Mutating a minibinder against a DUF4440 domain-containing protein

The target is a DUF4440 domain-containing protein from Pseudomonadota.

Target sequence: MQVEPIREEILRLERERCRALVARDLQALAGLMDDRLVHVHATGKVDDKAQYLEMVAQHIDFLRVERADMNVRVHGDTAIASGHLEQAIVLRESGEKRLMKAYATQVWIRSEGAWRQCAFQATNT

Starting binder sequence: SDEELKRQIEDLIKRTKEALEEFIELYKDKGSKKAEELIAYIRRGLVEHKQAHESGKVTGKQYKQLLAKLFDKIIFHYYQGF

Predicted structure:
């Protein structure tokens, strides 16, 4: 019997999160997020799950979301992933493009057999 | 239609002013010179773009696009900082 490493599962989920952002797949994004999500933007603005999904729904289109040099540390039902983040976005009202580069740390928790993101914080680089 | 464009412009002005108020609240007590500069830029832009439209220097469509750029600059920095 073979058990896949938890690190590989977290990386797969992060790739799915990136895909869902580009696709604006709000249902997929919501399924990846714990209901108690804390998302801290570079400004210090703290969003809950609904607020973050509203931003994705209303303000920003993601053209490309990429990660590099990801490190995953696992302790029981908690995984901490960190690495580079690059996002190419379109601001929806004007159509203007921006490129954002950051380093991001995120926490995933396993609850009821599923890993969900419960914290995310990115700092501009 | 011209009436629809006018309603869209009025809505965008309202939304831009509301977004600016939220931005100001987010940055209060932070002492950010860049935030102060953005606030002043947005306020001046609201006045200048209105005057350009009223004087006929820009069309209603151009006016809407100028407002959209102000709104999105607030949105970008509201979430992403400087």

None of these binders has been made or assayed, and every structure and binding effect is a computed prediction.

The first variant carries the binder mutations Arg15→Gln and Ile75→Leu, and its predicted binding is greatly diminished. In the starting design, Arg15 on helix 1 forms a salt bridge with target Glu93, while Ile75 on helix 3 rests against target His59. The variant cannot be placed reliably on the target. Glutamine gives up the charge and leucine branches differently from isoleucine, so either could be responsible. The starting design remains the running best.

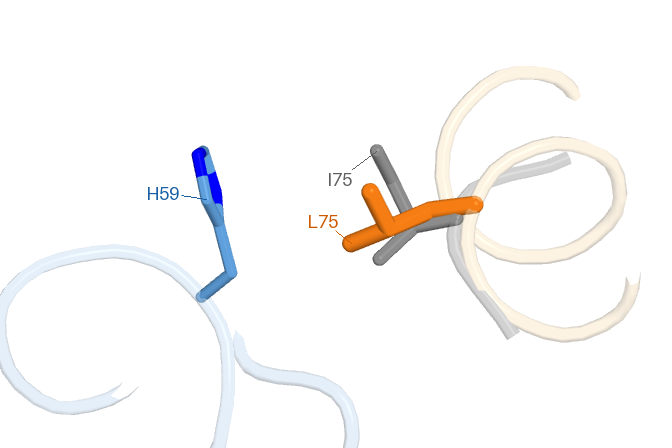
Ile75→Leu beside target His59, with the old side chain in gray, the new one in orange and the target in blue. Dashes in these pictures mark polar contacts in a single prediction; the text follows the consensus of the predictions, so the two can differ.

For the Lys30→Thr and Gln80→Leu variant, we'd expect binding to be weaker than the running best's. Binder position 30 lies in a loop, with no lasting target contact before or after. On helix 3, Gln80 touches target Met100 and makes a backbone hydrogen bond to target Asn124. Leucine keeps these and reaches target Ile60 and Ile89 too. However, binder Phe76 loses Met100, and binder Tyr79 loses its backbone hydrogen bond with target Ala42, which may offset the added packing.

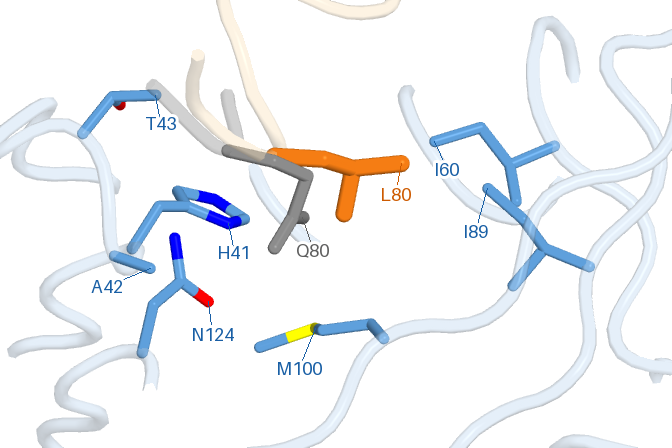
Gln80→Leu with target Ala42, Ile60, Ile89, Met100 and Asn124.

With Phe71→Leu and Tyr79→Glu, the modelled complex seems far more loosely bound. Both mutations remove rings from helix 3, where Phe71 lies against target His59 and Glu93, and Tyr79 against target His41, Lys45 and Met55. No dependable binding arrangement emerges. Lost aromatic surface is a plausible cause, as is a charge placed near Met55, but the effects cannot be separated.

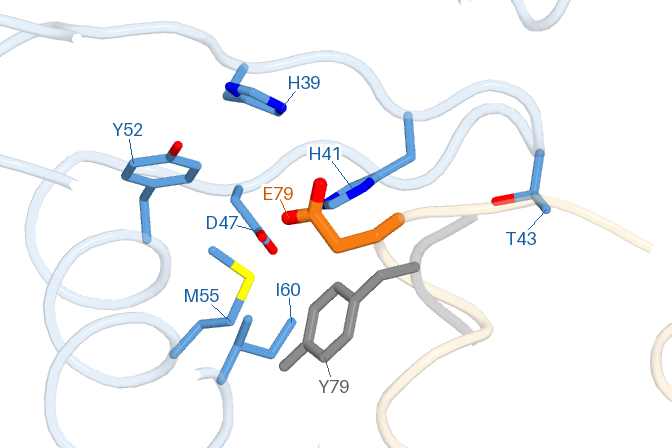
Tyr79→Glu among target residues including His41, Thr43, Asp47 and Met55.

The next variant has Leu12→Arg alone, and predicted binding is sharply diminished. Leu12 on helix 1 only grazes target Glu93, and an arginine might seem a natural partner for that acid. Yet the binder no longer docks convincingly. So slight a contact does not explain the loss; perhaps the leucine helps hold the binder's own helices together.

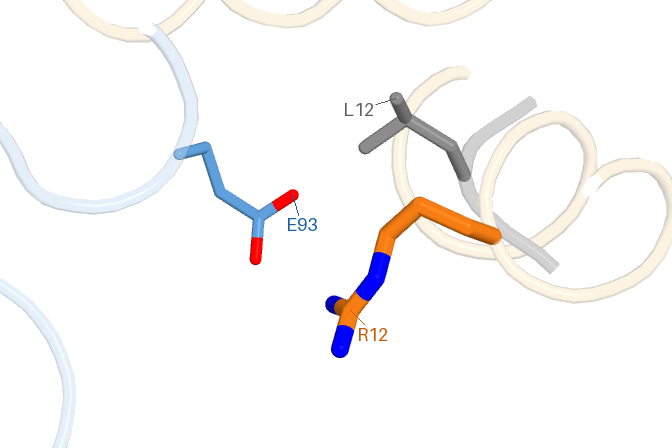
Leu12→Arg near target Glu93, with the variant overlaid on the earlier design's pose.

For the Asp72→Tyr variant, we'd expect much weaker binding than the running best's. Asp72 on helix 3 nestles against Leu91, Glu93 and Ser94 in a target loop, hydrogen bonding to the backbone of Glu93 and Ser94 and to the serine side chain. With tyrosine, the binder has no well-defined position. A compact carboxylate suits such closely spaced hydrogen bond donors, and a bulky ring probably cannot take its place.

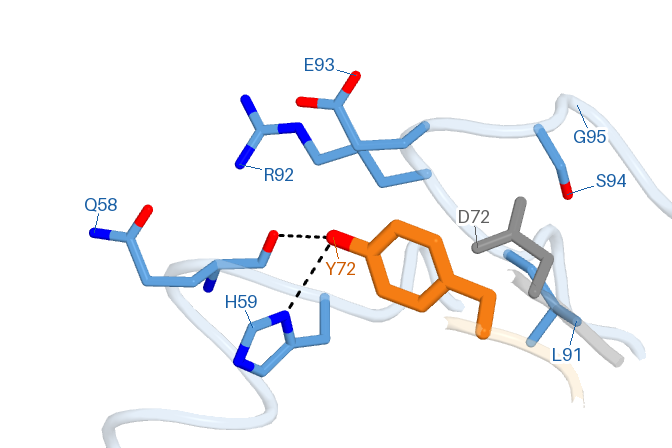
Asp72→Tyr with target His59 and the stretch from Leu91 to Gly95.

With Leu26→Lys and Asp72→Phe, the predicted complex seems much looser. Leu26 on helix 1 touches target Lys45, so a lysine there could bring like charges together. The phenylalanine side chain, meanwhile, cannot make the aspartate's hydrogen bonds to the target loop. The variant has no trustworthy placement, and the preceding result suggests that a ring at position 72 could be enough to cause this.

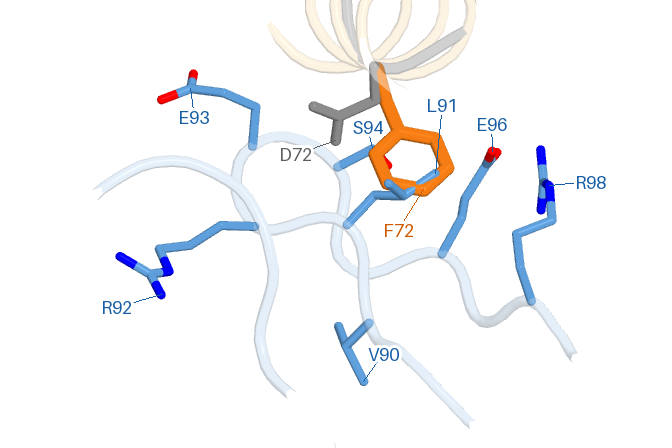
Asp72→Phe overlaid on the earlier design's pose, near target Leu91, Glu93, Ser94 and Arg98.

Another variant combines Ala68→Asn with Phe76→Ser, and its computed binding is severely diminished. On helix 3, little Ala68 sits close to target Glu93 and Ser94, while Phe76 covers target Ile89, Leu91, Arg98 and Met100. No clear bound arrangement survives. Asparagine may crowd the loop, serine may leave a largely hydrophobic patch uncovered, or both may happen.

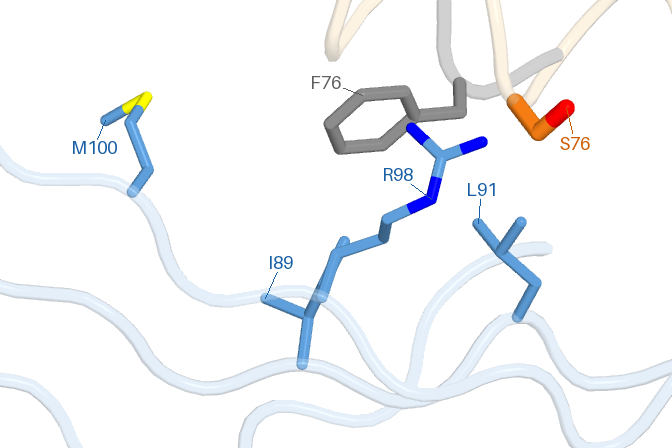
Phe76→Ser facing target Ile89, Leu91, Arg98 and Met100.

For the Tyr79→Asn variant, we'd expect binding to be far weaker than the running best's. The ring that lay against target His41, Lys45 and Met55 gives way to a short polar amide, and the binder's placement becomes uncertain. Because nothing else changes, this variant shows that position 79 matters in its own right, probably because tyrosine is broad enough to span those side chains.

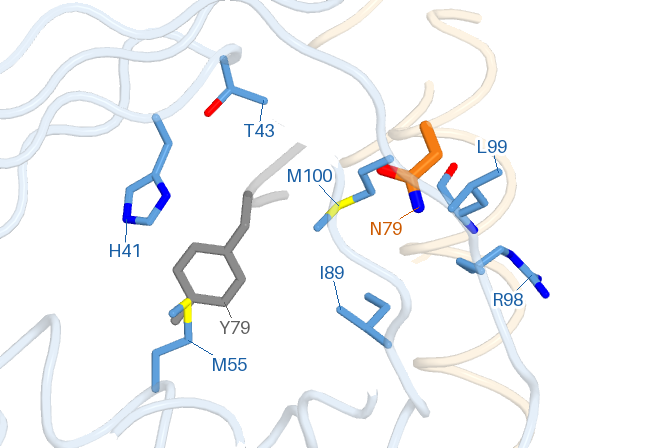
Tyr79→Asn overlaid on the earlier design's pose, with target His41, Thr43, Met55 and Met100.

With Gln80→Phe, the modelled complex seems far more tightly bound. Phenylalanine retains the contact with target Met100 and the backbone hydrogen bond to target Asn124, and extends onto target Ile60 and Ile89. This nonpolar cluster plausibly welcomes a ring more than an amide. Binder Tyr79 loses its backbone bond with target Ala42, as it did in the Leu80 variant, so that loss need not be decisive. This variant becomes the running best.

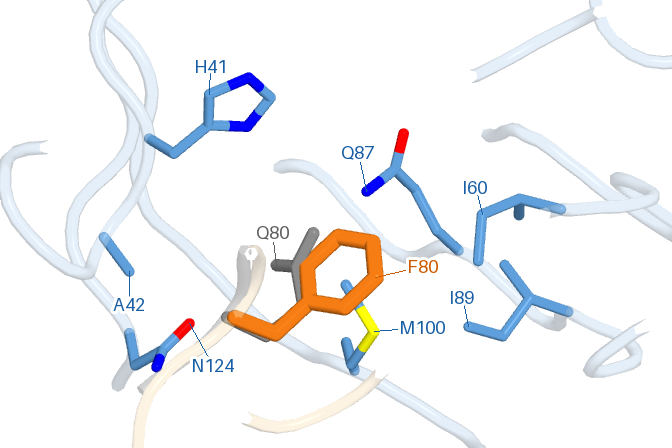
Gln80→Phe with target Ile60, Gln87, Ile89, Met100 and Asn124.

Adding Leu26→Phe gives a variant whose predicted binding is enhanced. Where leucine on helix 1 reached only target Lys45, phenylalanine also lies over target Thr43 and Gly44. Glycine has no side chain to shield its backbone, so a flat ring can approach closely, which may account for the gain. Phe26 joins Phe80 in the running best.

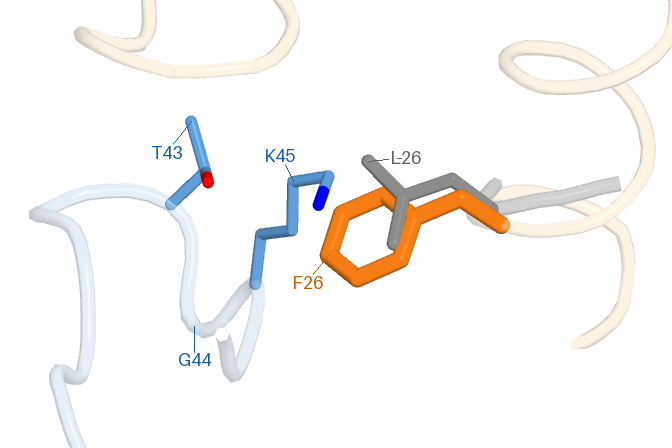
Leu26→Phe beside target Thr43, Gly44 and Lys45.

For the Lys69→Arg variant, we'd expect binding on par with the running best's. Lys69 on helix 3 only brushes target Ser94 and Glu96, whereas arginine forms a salt bridge with Glu96. Charge pairs at a protein surface often yield little, because both partners already interact well with water, and that may be the case here. The mutation is not carried forward.

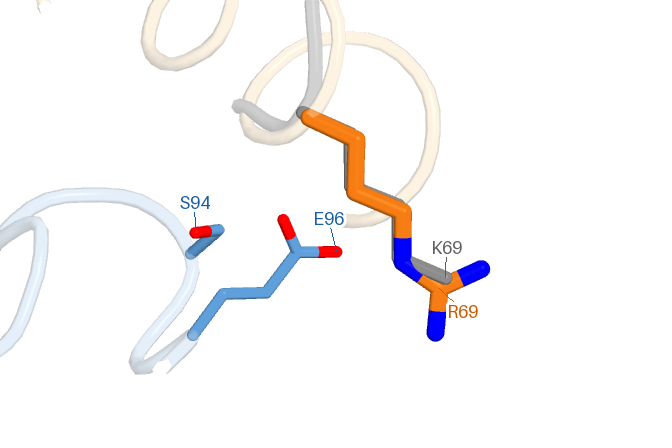
Lys69→Arg near target Ser94 and Glu96.

With Lys69→Thr and Phe80→Leu, the computed complex seems more loosely bound. Threonine keeps only a glancing contact with target Ser94. Leucine meets the same target residues as phenylalanine, namely Ile60, Ile89 and Met100, and preserves the backbone bond to Asn124. It may simply fill the site less completely. Both variants containing Leu80 fall short, although each has a second mutation that could share the blame.

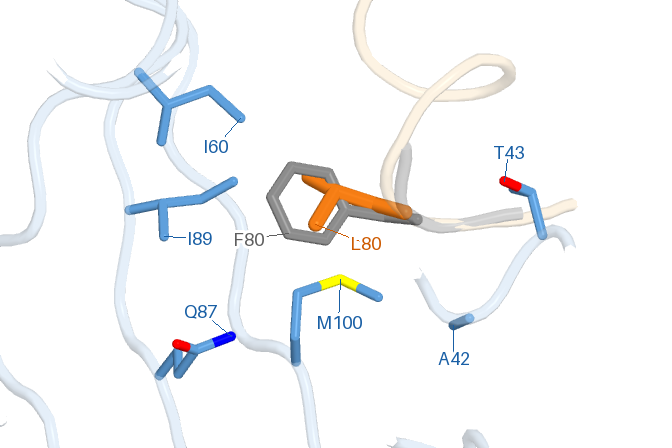
Phe80→Leu with target Ile60, Gln87, Ile89 and Met100.

The next variant pairs Phe76→Trp with Tyr78→Leu, both on helix 3, and predicted binding is enhanced. Tryptophan stays on target Leu91 and Arg98 but gives up Ile89 and Met100. Leucine, like tyrosine, touches target Lys45 and makes a backbone hydrogen bond to target Thr43. Elsewhere, Glu22 on the binder's helix 1 gains a salt bridge with Lys45, possibly because the smaller residue at 78 leaves room. Neither mutation can be credited alone, and both enter the running best.

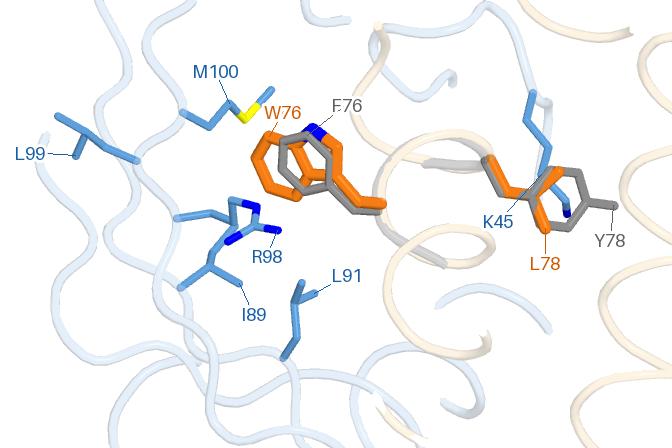
Phe76→Trp and Tyr78→Leu with target Lys45, Ile89, Leu91, Arg98 and Met100.

For the Arg15→Val variant, we'd expect weaker binding than the running best's. Valine is short and uncharged, so the salt bridge to target Glu93 disappears and no stable contact replaces it. In the first variant, Arg15 changed alongside another residue; here it changes alone, and the result suggests that this charge pair contributes to the interface.

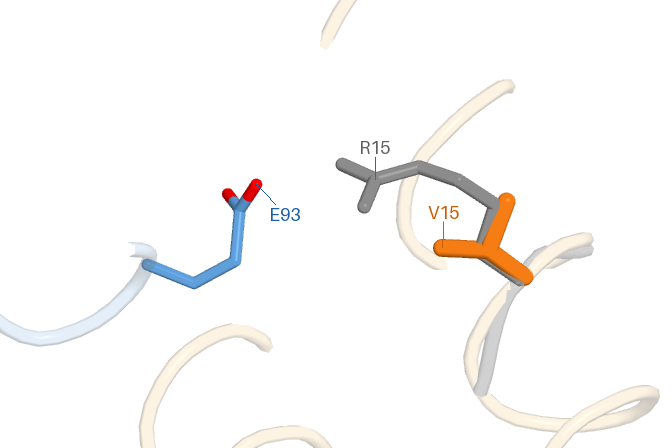
Arg15→Val opposite target Glu93.

With Asp72→Lys, the modelled complex seems far more loosely bound. A long, positive side chain replaces the short acid that engaged target Glu93 and Ser94, and the binder finds no settled position. Lysine cannot accept hydrogen bonds from backbone amides. Together with the tyrosine and phenylalanine variants, this points to a need for a small acceptor at this loop.

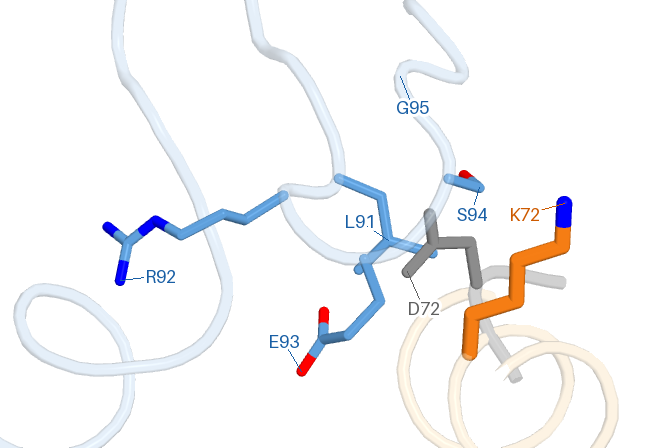
Asp72→Lys beside the target stretch from Leu91 to Gly95.

In the variant carrying Phe26→Gln, predicted binding is diminished. Glutamine still reaches target Lys45 but leaves Thr43 and Gly44. The effect spreads to helix 3: binder Trp76 loses target Leu91, and binder Tyr79 loses its backbone bond with target Ala42, which has re-formed in the running best. Phenylalanine has now outperformed both leucine and glutamine here, suggesting that its wider footprint helps seat the binder.

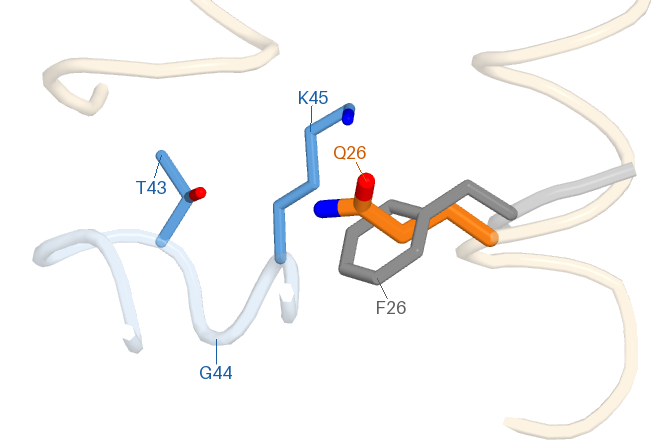
Phe26→Gln with target Thr43, Gly44 and Lys45.

For the Asp72→Asn variant, we'd expect binding to fall below the running best's. Asparagine is nearly the same size as aspartate and preserves both the packing against target Leu91, Glu93 and Ser94 and the hydrogen bonds to that loop. This may be why the loss is milder than with larger replacements. The contacts do not explain the remaining difference, though a neutral amide generally accepts hydrogen bonds less strongly than a carboxylate.

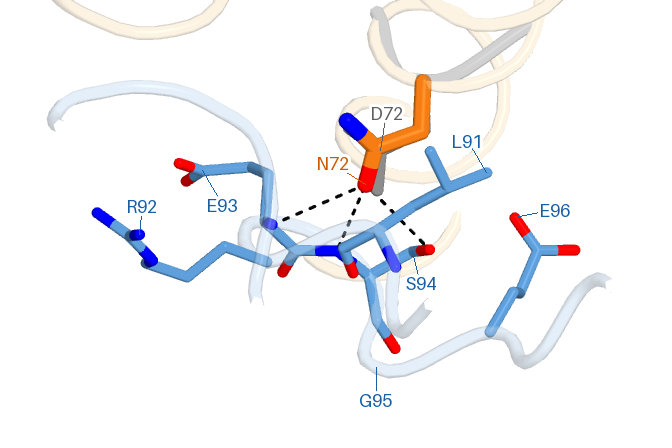
Asp72→Asn beside the target stretch from Leu91 to Glu96.

With Trp76→Phe and Leu78→Lys, the predicted complex seems less tightly bound. Phenylalanine keeps target Leu91 and Arg98 and regains Met100. Lysine keeps the backbone bond to target Thr43 and still touches target Lys45, but the salt bridge between Lys45 and binder Glu22 is gone. A second positive charge nearby may disturb that pair, although the smaller ring at 76 could also contribute.

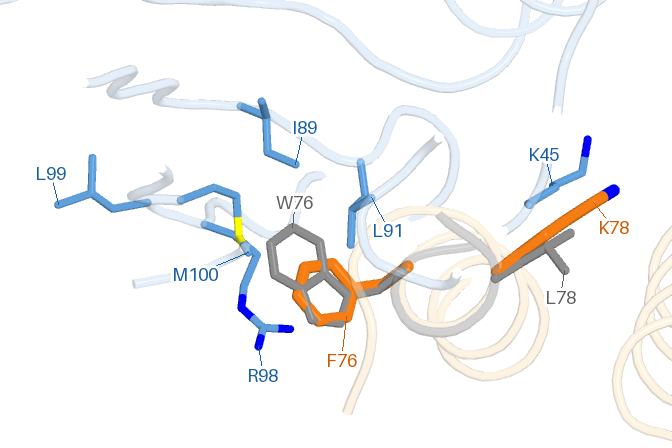
Trp76→Phe and Leu78→Lys with target Lys45, Leu91, Arg98 and Met100.

A variant with Leu78→Val alone shows diminished predicted binding. Valine maintains the local contacts with target Thr43 and Lys45, but the surroundings change. Binder Glu22 loses its salt bridge to Lys45, binder Phe26 leaves Thr43, and binder Tyr79 loses its backbone bond with target Ala42. Valine is shorter than leucine and branches next to the backbone, which suits a helix less well, so it may shift this end of the interface.

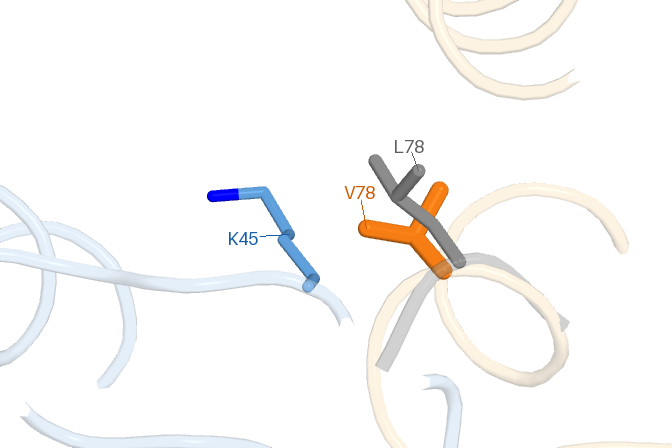
Leu78→Val next to target Lys45.

The best design overall therefore carries Leu26→Phe, Phe76→Trp, Tyr78→Leu and Gln80→Phe. It is predicted to bind far better than the starting design, and its interface is modelled with confidence.

Final binder sequence: SDEELKRQIEDLIKRTKEALEEFIEFYKDKGSKKAEELIAYIRRGLVEHKQAHESGKVTGKQYKQLLAKLFDKIIWHLYFGF

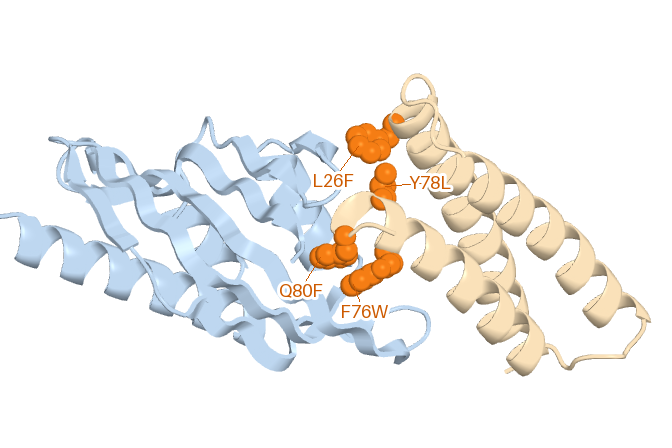
The whole final complex, with the target in pale blue, the binder in pale orange and the side chains that differ from the start as orange spheres.

The predictions favor a binder whose helix 3 combines a precise polar anchor with aromatic packing. The anchor is Asp72, a short acid that hydrogen bonds to the target loop at Glu93 and Ser94. Tyr79 supplies a ring for target His41, Lys45 and Met55, and Phe80, the source of the largest predicted gain, supplies one for target Ile60, Ile89 and Met100. Trp76 against target Leu91 and Arg98 is favored in combination with Leu78 beside target Lys45. Helix 1 supports these with Phe26 over target Thr43 to Lys45, and with complementary charges, Arg15 for target Glu93 and Glu22 for target Lys45.

The predictions disfavor bulky or positive residues at binder position 72, and to a lesser degree even asparagine. They also argue against a small polar residue at 79, arginine at 12, valine at 15 or 78, and giving up the ring at 26. An extra salt bridge from position 69 brings no evident benefit. Binder Ala68, Phe71 and Ile75 change only in double mutants that fare very poorly, so keeping them is prudent, although their individual importance remains unresolved.